An arginine projects from a helix near the start of the target, flanked by glutamates and close to a loop bearing valine, serine and leucine. The target is a DUF6415 family natural product biosynthesis protein from Streptomyces bambusae, possibly one domain of it, and the binder is a nanobody. All structures and outcomes here are model predictions that no experiment has checked.

Target sequence: MCTQNDPHSAEELIERALVSYELMPSAEVIAGITDGLITQGRGLVPVVEGMRKEDRRIEGAVRDWERLVVGGPADHPLGNWSHCRGLARVVRTMLRATRGELPPYVPTAVSDLPMMSFSRWPTP

Starting nanobody: QVKLEESGGGLVQAGGSLRLSCAASGSTSSLGIMGWFRQAPGKEREFVADIGRSGRTTYYADSVKGRFTIYRDNYKNTVYLQMNSLKPEDTAVYYCNAEDLELERSYWGQGTQVTVSS

Backbone model:
């Protein structure tokens, strides 16, 4: 049971995590967004649990969630920022699933390098 | 495409006030964070303030806290920066920024000059 009134909604946390990569905020802000995204994701996983069997997008998002939470950030200077952004993308997917707002399927693997963006639809 | 148009810059004496405006036009429905950066001659561009889509969450650089207030009107797709108690060190070109949530793309205005005389 969650009784905490969180002043930052999942949408607010997502939008701050998904600013352009080069606009990385301070380490303190990244940690705050990450903690908030973890809290939001923990609340969303049970809500989407029944949807996993029927929607590969939701199954993929929950699996990516588990991988990110268990694995944590990579051990390098930008690891915390990349981890925060990955969490934001999977929380966004789970949030949209609870609202019936998921877009057509897109691979969930994401690169934050400028030359490697995978947010587009795959070509048939 | 989103176009950002700043206005409200100018010359003001130290201790004075200015309000900057930045109107967004075009495909604005997926814009999230909007905010302001500034660049003084010979210095790197620095963050000033930003505000989330809901208008409820704001961040400020330490150098402007308590003096500057950011707010937005989503009906007009416009963000404002109220600048009070201006100091000569606030002199800079102020740039509006908007971040597209779906495309993860930054948009920037052309900048508006703010000059604070002693």
């Amino acid at each position: 049971m969650c009784t905490q009134n969180d002043p930052h909604s999942a949408e607010e946390l997502i939008e701050r995590a998904l600013v352009s990569y080069e606009l990385m905020p301070s380490a303190e802000v990244i940690a705050g967004i990450t903690d908030g995204l973890i809290t939001q994701g923990r609340g969303l996983v049970p809500v989407v649990e029944g949807m996993r069997k029927e929607d590969r997008r939701i199954e993929g998002a929950v699996r990516d969630w588990e991988r990110l939470v268990v694995g944590g950030p990579a051990d390098h200077p930008l690891g915390n920022w990349s981890h925060c952004r990955g969490l934001a993308r999977v929380v966004r997917t789970m949030l949209r699933a609870t609202r019936g707002e998921l877009p057509p399927y897109v691979p969930t693997a994401v690169s934050d390098l400028p030359m490697m963006s995978f947010s587009r639809w795959p070509t048939p | 495409q989103v176009k950002l148009e700043e206005s409200g810059g100018g010359l003001v004496q130290a201790g004075g006030s200015l309000r900057l405006s930045c109107a967004a036009s075009g495909s604005t429905s997926s814009l999230g964070i909007m905010g302001w950066f500034r660049q003084a001659p010979g210095k790197e561009r620095e963050f000033v303030a930003d505000i989330g889509r809901s208008g409820r969450t704001t961040y400020y650089a330490d150098s402007v806290k308590g003096r500057f207030t950011i707010y937005r009107d989503n009906y007009k797709n416009t963000v404002y920066l109220q600048m009070n108690s201006l100091k000569p060190e606030d002199t800079a070109v102020y740039y509006c920024n908007a971040e597209d949530l779906e495309l993860e793309r930054s948009y920037w205005g052309q900048g508006t000059q703010v000059t604070v005389s002693s």

Numbering runs sequentially along each chain, without an antibody scheme. Every substitution is in the binder, and each variant is built on and compared with the best design so far, called the reference.

## Variant 1: position 99

Problem: What does glutamate 99 to glutamine, in CDR3, do to the interaction?

Solution: It is predicted to tighten it. Gln99 still rests against target Val19 and hydrogen-bonds to the Ser20 backbone, though a second bond to that serine goes. Binder Glu104 gains contact with target Leu18 and a salt bridge to Arg92. Shedding a negative charge may suit this glutamate-rich surface. This becomes the reference.

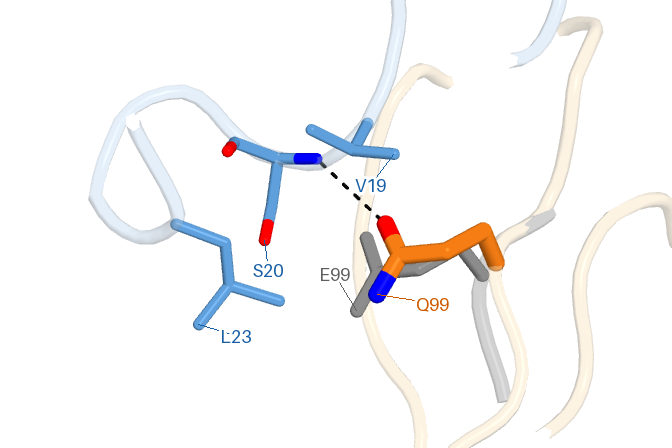
Glutamate 99 to glutamine beside Val19, Ser20 and Leu23, with the old side chain gray, the new one orange and target residues blue. In every panel, a dashed line is a polar contact in that particular model; the text follows the consensus of the predictions, so the two can differ.

## Variant 2: position 53

Problem: Would arginine 53 to lysine, in CDR2, outcompete the reference?

Solution: Plausibly not; they look evenly matched in the model. Both residues bond to target Glu15 through their backbone, which probably explains why the swap matters little. Arg53 stays.

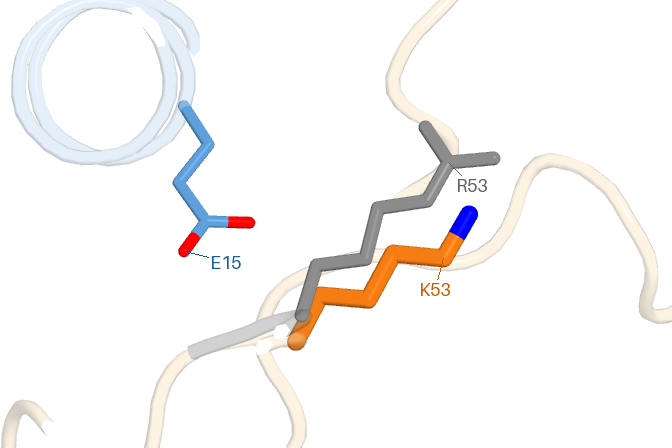
Arginine 53 to lysine beside target Glu15.

## Variant 3: positions 99 and 106

Problem: What is the verdict on glutamine 99 to phenylalanine with serine 106 to valine, both in CDR3?

Solution: Strongly unfavourable; predicted binding drops sharply. The model finds no reliable placement for the binder. Both original residues hydrogen-bond to target Ser20, which neither new side chain can do, but the pair cannot tell us which is responsible. Neither is kept.

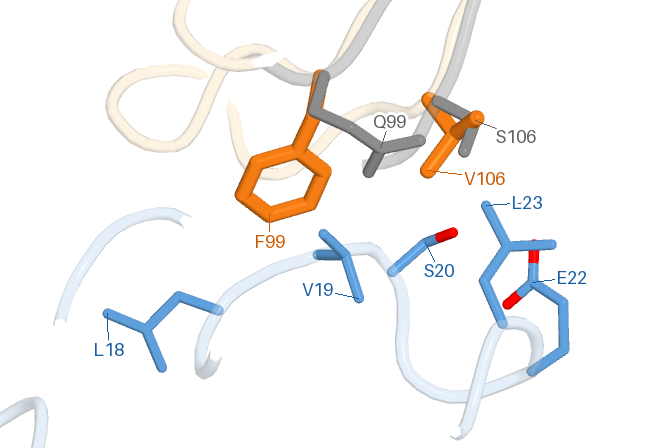
Glutamine 99 to phenylalanine and serine 106 to valine, laid on the reference pose near target Val19, Ser20 and Leu23.

## Variant 4: position 59

Problem: Does tyrosine 59 to tryptophan, in CDR2, improve, impair or maintain binding?

Solution: It likely improves it, by prediction. Tyr59 lies against target Arg16. Trp59 keeps that contact, reaches Gln4 and Val29, and hydrogen-bonds to the Asn5 backbone. The broader ring seems to cover more of the surface around the arginine. It joins the reference.

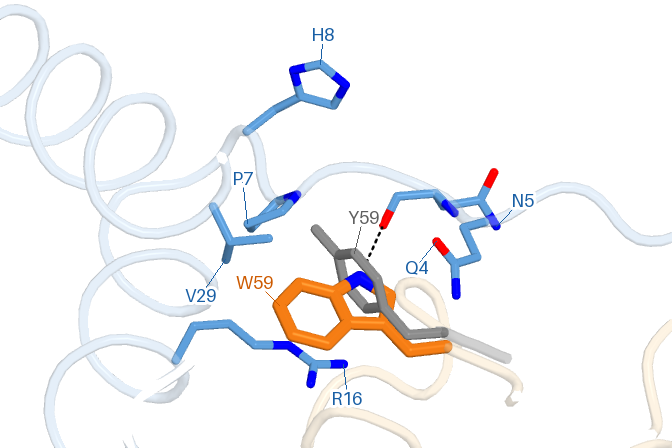
Tyrosine 59 to tryptophan among target Gln4, Asn5, Arg16 and Val29.

## Variant 5: positions 50 and 53

Problem: How do aspartate 50 to glutamate and arginine 53 to leucine, both in CDR2, affect the interaction?

Solution: They are predicted to loosen it greatly. No dependable complex emerges. Asp50 forms a salt bridge with target Arg16, which a longer acid might misalign, while Leu53 removes a positive charge near target Glu15. Either could matter, and both are discarded.

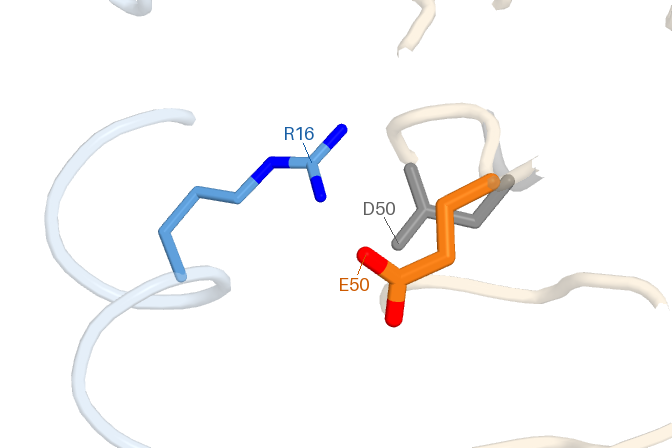
Aspartate 50 to glutamate, laid on the reference pose beside target Arg16.

## Variant 6: position 99

Problem: Would glutamine 99 to tyrosine outcompete the reference?

Solution: No, it is expected to lose. The ring lies against target Val19 and Ser20 but gives up the hydrogen bond, and the binder shifts. Binder Phe47 gains target Pro25, yet CDR2 loses its Arg56 salt bridge to Glu12 and backbone bonds to Glu15 and Arg16. In this setting, accommodating the ring apparently costs too much. Gln99 stays.

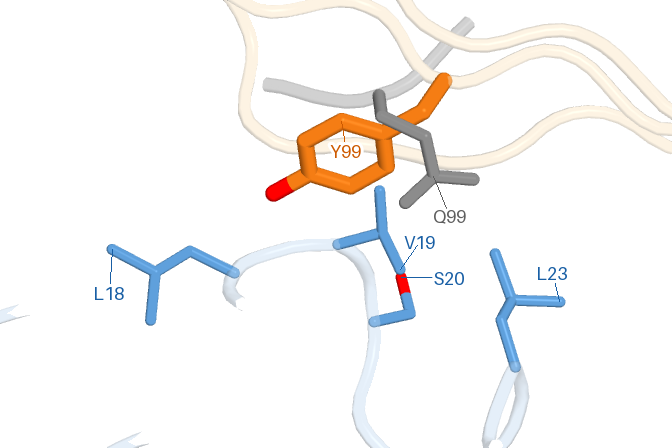
Glutamine 99 to tyrosine near target Leu18, Val19, Ser20 and Leu23.

## Variant 7: positions 57 and 106

Problem: What verdict fits threonine 57 to serine, in CDR2, with serine 106 to valine?

Solution: Unfavourable; modelled binding goes down. Ser57 loses threonine's contact with target Pro7 and its hydrogen bond to Glu12, though it touches Glu12 and adds a bond to Arg16. Val106 merely touches target Ser20, where serine made a hydrogen bond. The blame cannot be divided, and the reference stands.

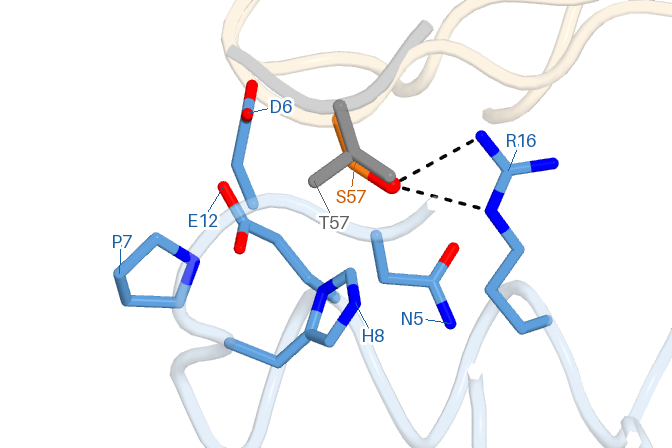
Threonine 57 to serine near target Pro7, Glu12 and Arg16.

## Variant 8: position 106

Problem: Is serine 106 to lysine likely to improve, impair or maintain binding?

Solution: It likely impairs it severely, according to the model. The binder has no convincing placement. A long, charged side chain may fit poorly where the small serine bonds to target Ser20. Ser106 stays.

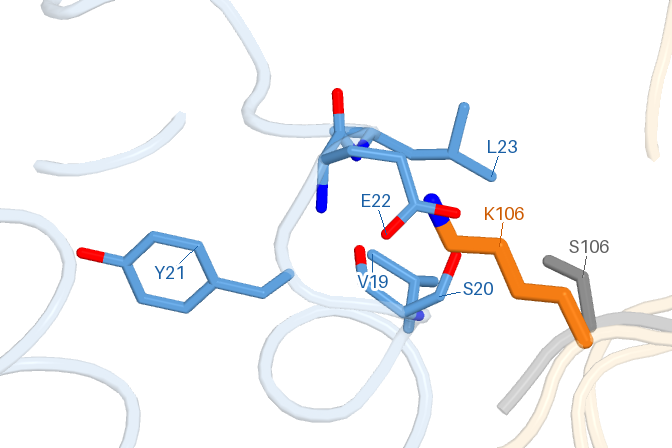
Serine 106 to lysine, laid on the reference pose near target Ser20, Glu22 and Leu23.

## Variant 9: positions 33 and 105

Problem: What do isoleucine 33 to threonine, in CDR1, and arginine 105 to glutamine, in CDR3, do to the interaction?

Solution: They loosen it markedly in the prediction. Binder Ile33 sits against target Glu15 and Arg16, while Arg105 only grazes Ser20. With both replaced, the model cannot settle on a complex, so no new contacts explain the loss. Neither is kept.

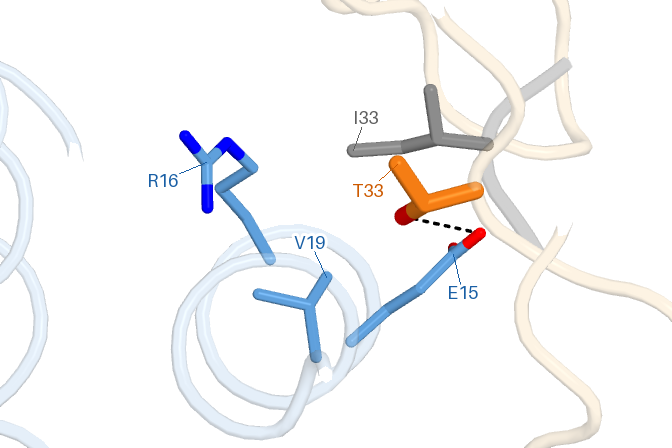
Isoleucine 33 to threonine near target Glu15, Arg16 and Val19.

## Variant 10: position 106

Problem: Would serine 106 to valine, on its own, outcompete the reference?

Solution: No, it is predicted to lose by a wide margin. Again the placement is unreliable. Valine lacks the hydroxyl that bonds to target Ser20, suggesting that this reference depends on that bond. Ser106 remains.

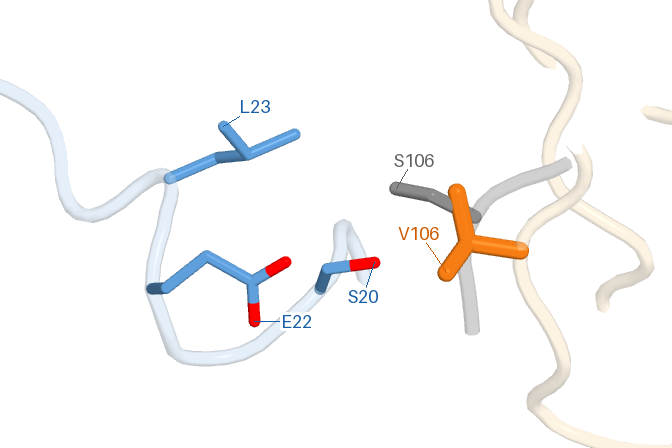
Serine 106 to valine near target Ser20, Glu22 and Leu23.

## Variant 11: positions 33 and 57

Problem: How would you judge isoleucine 33 to threonine with threonine 57 to alanine?

Solution: Favourable; computed binding goes up. Thr33 hydrogen-bonds to target Glu15 and touches Val19. Ala57 gives up its hydrogen bonds and nestles against target His8 and Glu12. The binder shifts, bringing Phe47 onto target Pro25 and Trp59 onto His8, while CDR3 lets go of Arg92 and Arg96. Thr33 also appears in variant 9, so its effect seems to depend on its partner. Both substitutions enter the reference.

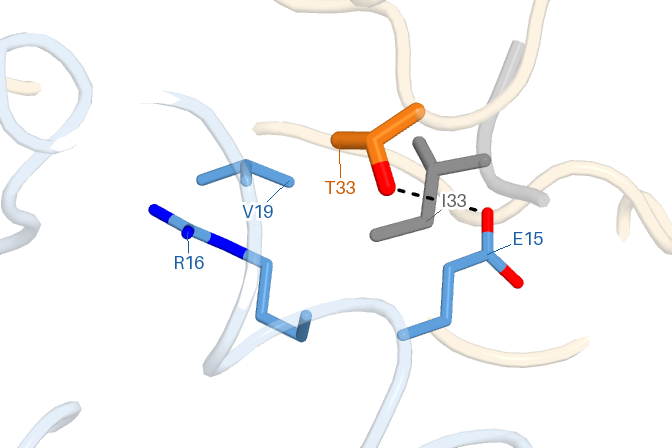
Isoleucine 33 to threonine beside target Glu15, Arg16 and Val19.

## Variant 12: positions 99 and 101

Problem: Do glutamine 99 to tyrosine and leucine 101 to serine, both in CDR3, improve, impair or maintain binding?

Solution: They are expected to improve it. Tyr99 lies on target Val19 and Ser20 without glutamine's hydrogen bonds. Leu101 only brushes target Glu15, and Ser101 makes no lasting contact. The contacts do not explain the gain; the shifted pose or Ser101 may let the ring fit better than in variant 6. Both carry forward.

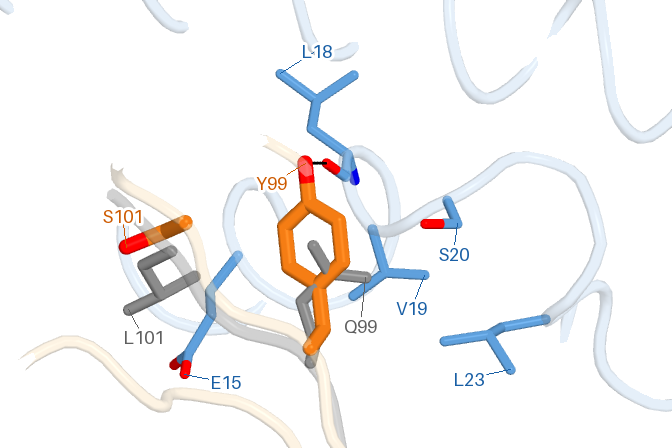
Glutamine 99 to tyrosine and leucine 101 to serine near target Glu15, Val19 and Ser20.

## Variant 13: position 32

Problem: What does glycine 32 to serine, in CDR1, do to the interaction?

Solution: Nothing notable; the predicted interaction holds. Serine makes fuller contact with target Glu15 than glycine does, apparently too little to matter. Gly32 stays.

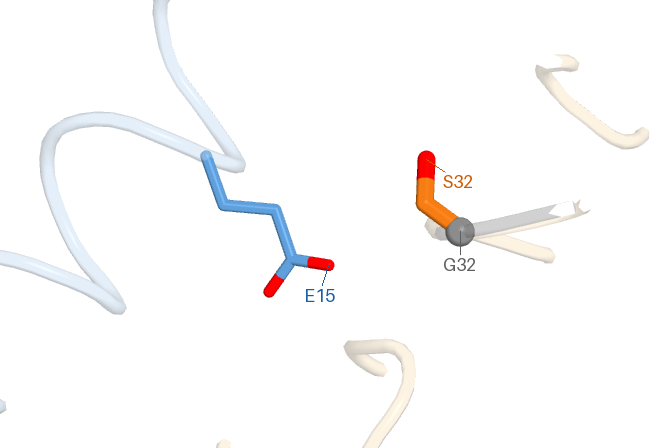
Glycine 32 to serine beside target Glu15.

## Variant 14: positions 33 and 57

Problem: Would threonine 33 to asparagine with alanine 57 to histidine outcompete the reference?

Solution: No, it is expected to lose badly. No trustworthy complex forms in the model. Histidine may crowd target Glu12, where alanine rests, or asparagine may suit Val19 poorly. Both are dropped.

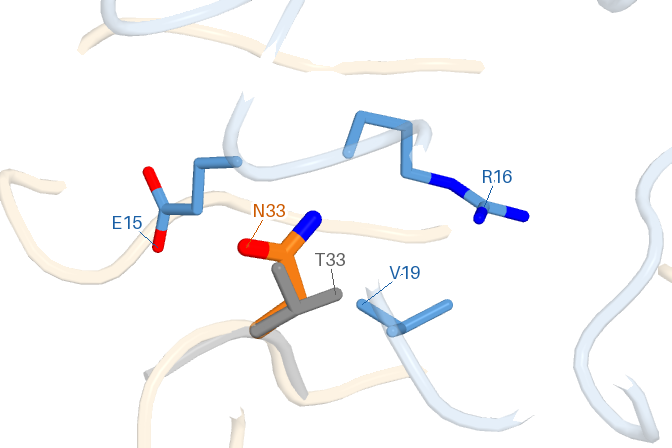
Threonine 33 to asparagine, laid on the reference pose near target Glu15, Arg16 and Val19.

## Variant 15: positions 52 and 106

Problem: What is the verdict on glycine 52 to leucine, in CDR2, with serine 106 to valine?

Solution: Favourable; predicted binding rises. Glycine hardly reaches target Glu15, whereas Leu52 lies across Glu12, Glu15 and Arg16, although binder Arg53 loses its backbone bond. Ser106 by now bonds to target Glu22 rather than Ser20, and Val106 trades that bond for packing against Glu22 and Leu23. These new surroundings may explain why valine is tolerated here, but neither substitution can take sole credit. Both are kept.

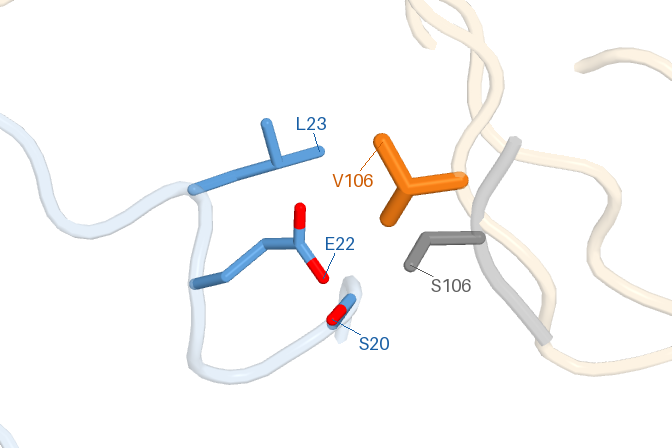
Serine 106 to valine beside target Ser20, Glu22 and Leu23.

## What the target wants

Variant 15 is the best design overall, predicted to bind far better than the start and with a confidently modelled interface.

Final nanobody: QVKLEESGGGLVQAGGSLRLSCAASGSTSSLGTMGWFRQAPGKEREFVADILRSGRATWYADSVKGRFTIYRDNYKNTVYLQMNSLKPEDTAVYYCNAYDSELERVYWGQGTQVTVSS

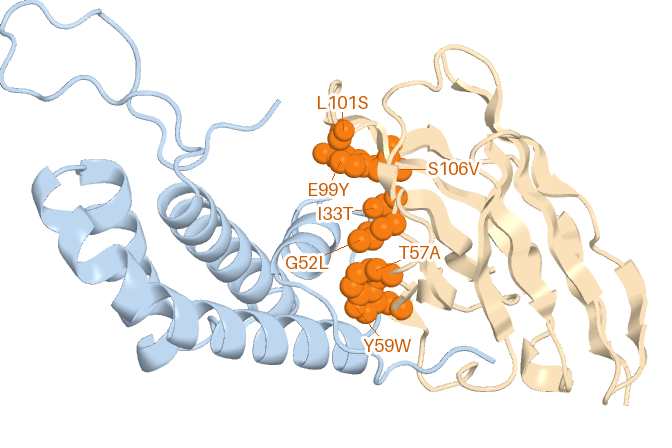
The final complex, with the target pale blue, the binder pale orange and side chains that differ from the start as orange spheres.

The predictions favour surrounding target Arg16 with an acid and broad packing. Binder Asp50 supplies the salt bridge, Leu52 covers the neighbouring helix surface, and Trp59 spans Arg16, His8, Val29 and the target's Ile33. Small side chains at binder positions 33 and 57, threonine and alanine together, suit target Val19 and Glu12.

Along the target's loop, the favoured contacts are largely nonpolar. Binder Tyr99 covers Val19 and Ser20, Val106 joins framework Phe37 and Trp108 around Leu23, and Phe47 meets Pro25. Trp108 also hydrogen-bonds to target Glu22.

The predictions argue against lysine at binder position 106 and against the pairs Glu50 with Leu53, Asn33 with His57, and Thr33 with Gln105. They also discourage removing hydrogen bonds to target Ser20 without regard to context: Tyr99 and Val106 each do worse alone, and are favoured only alongside other substitutions after the binder has shifted.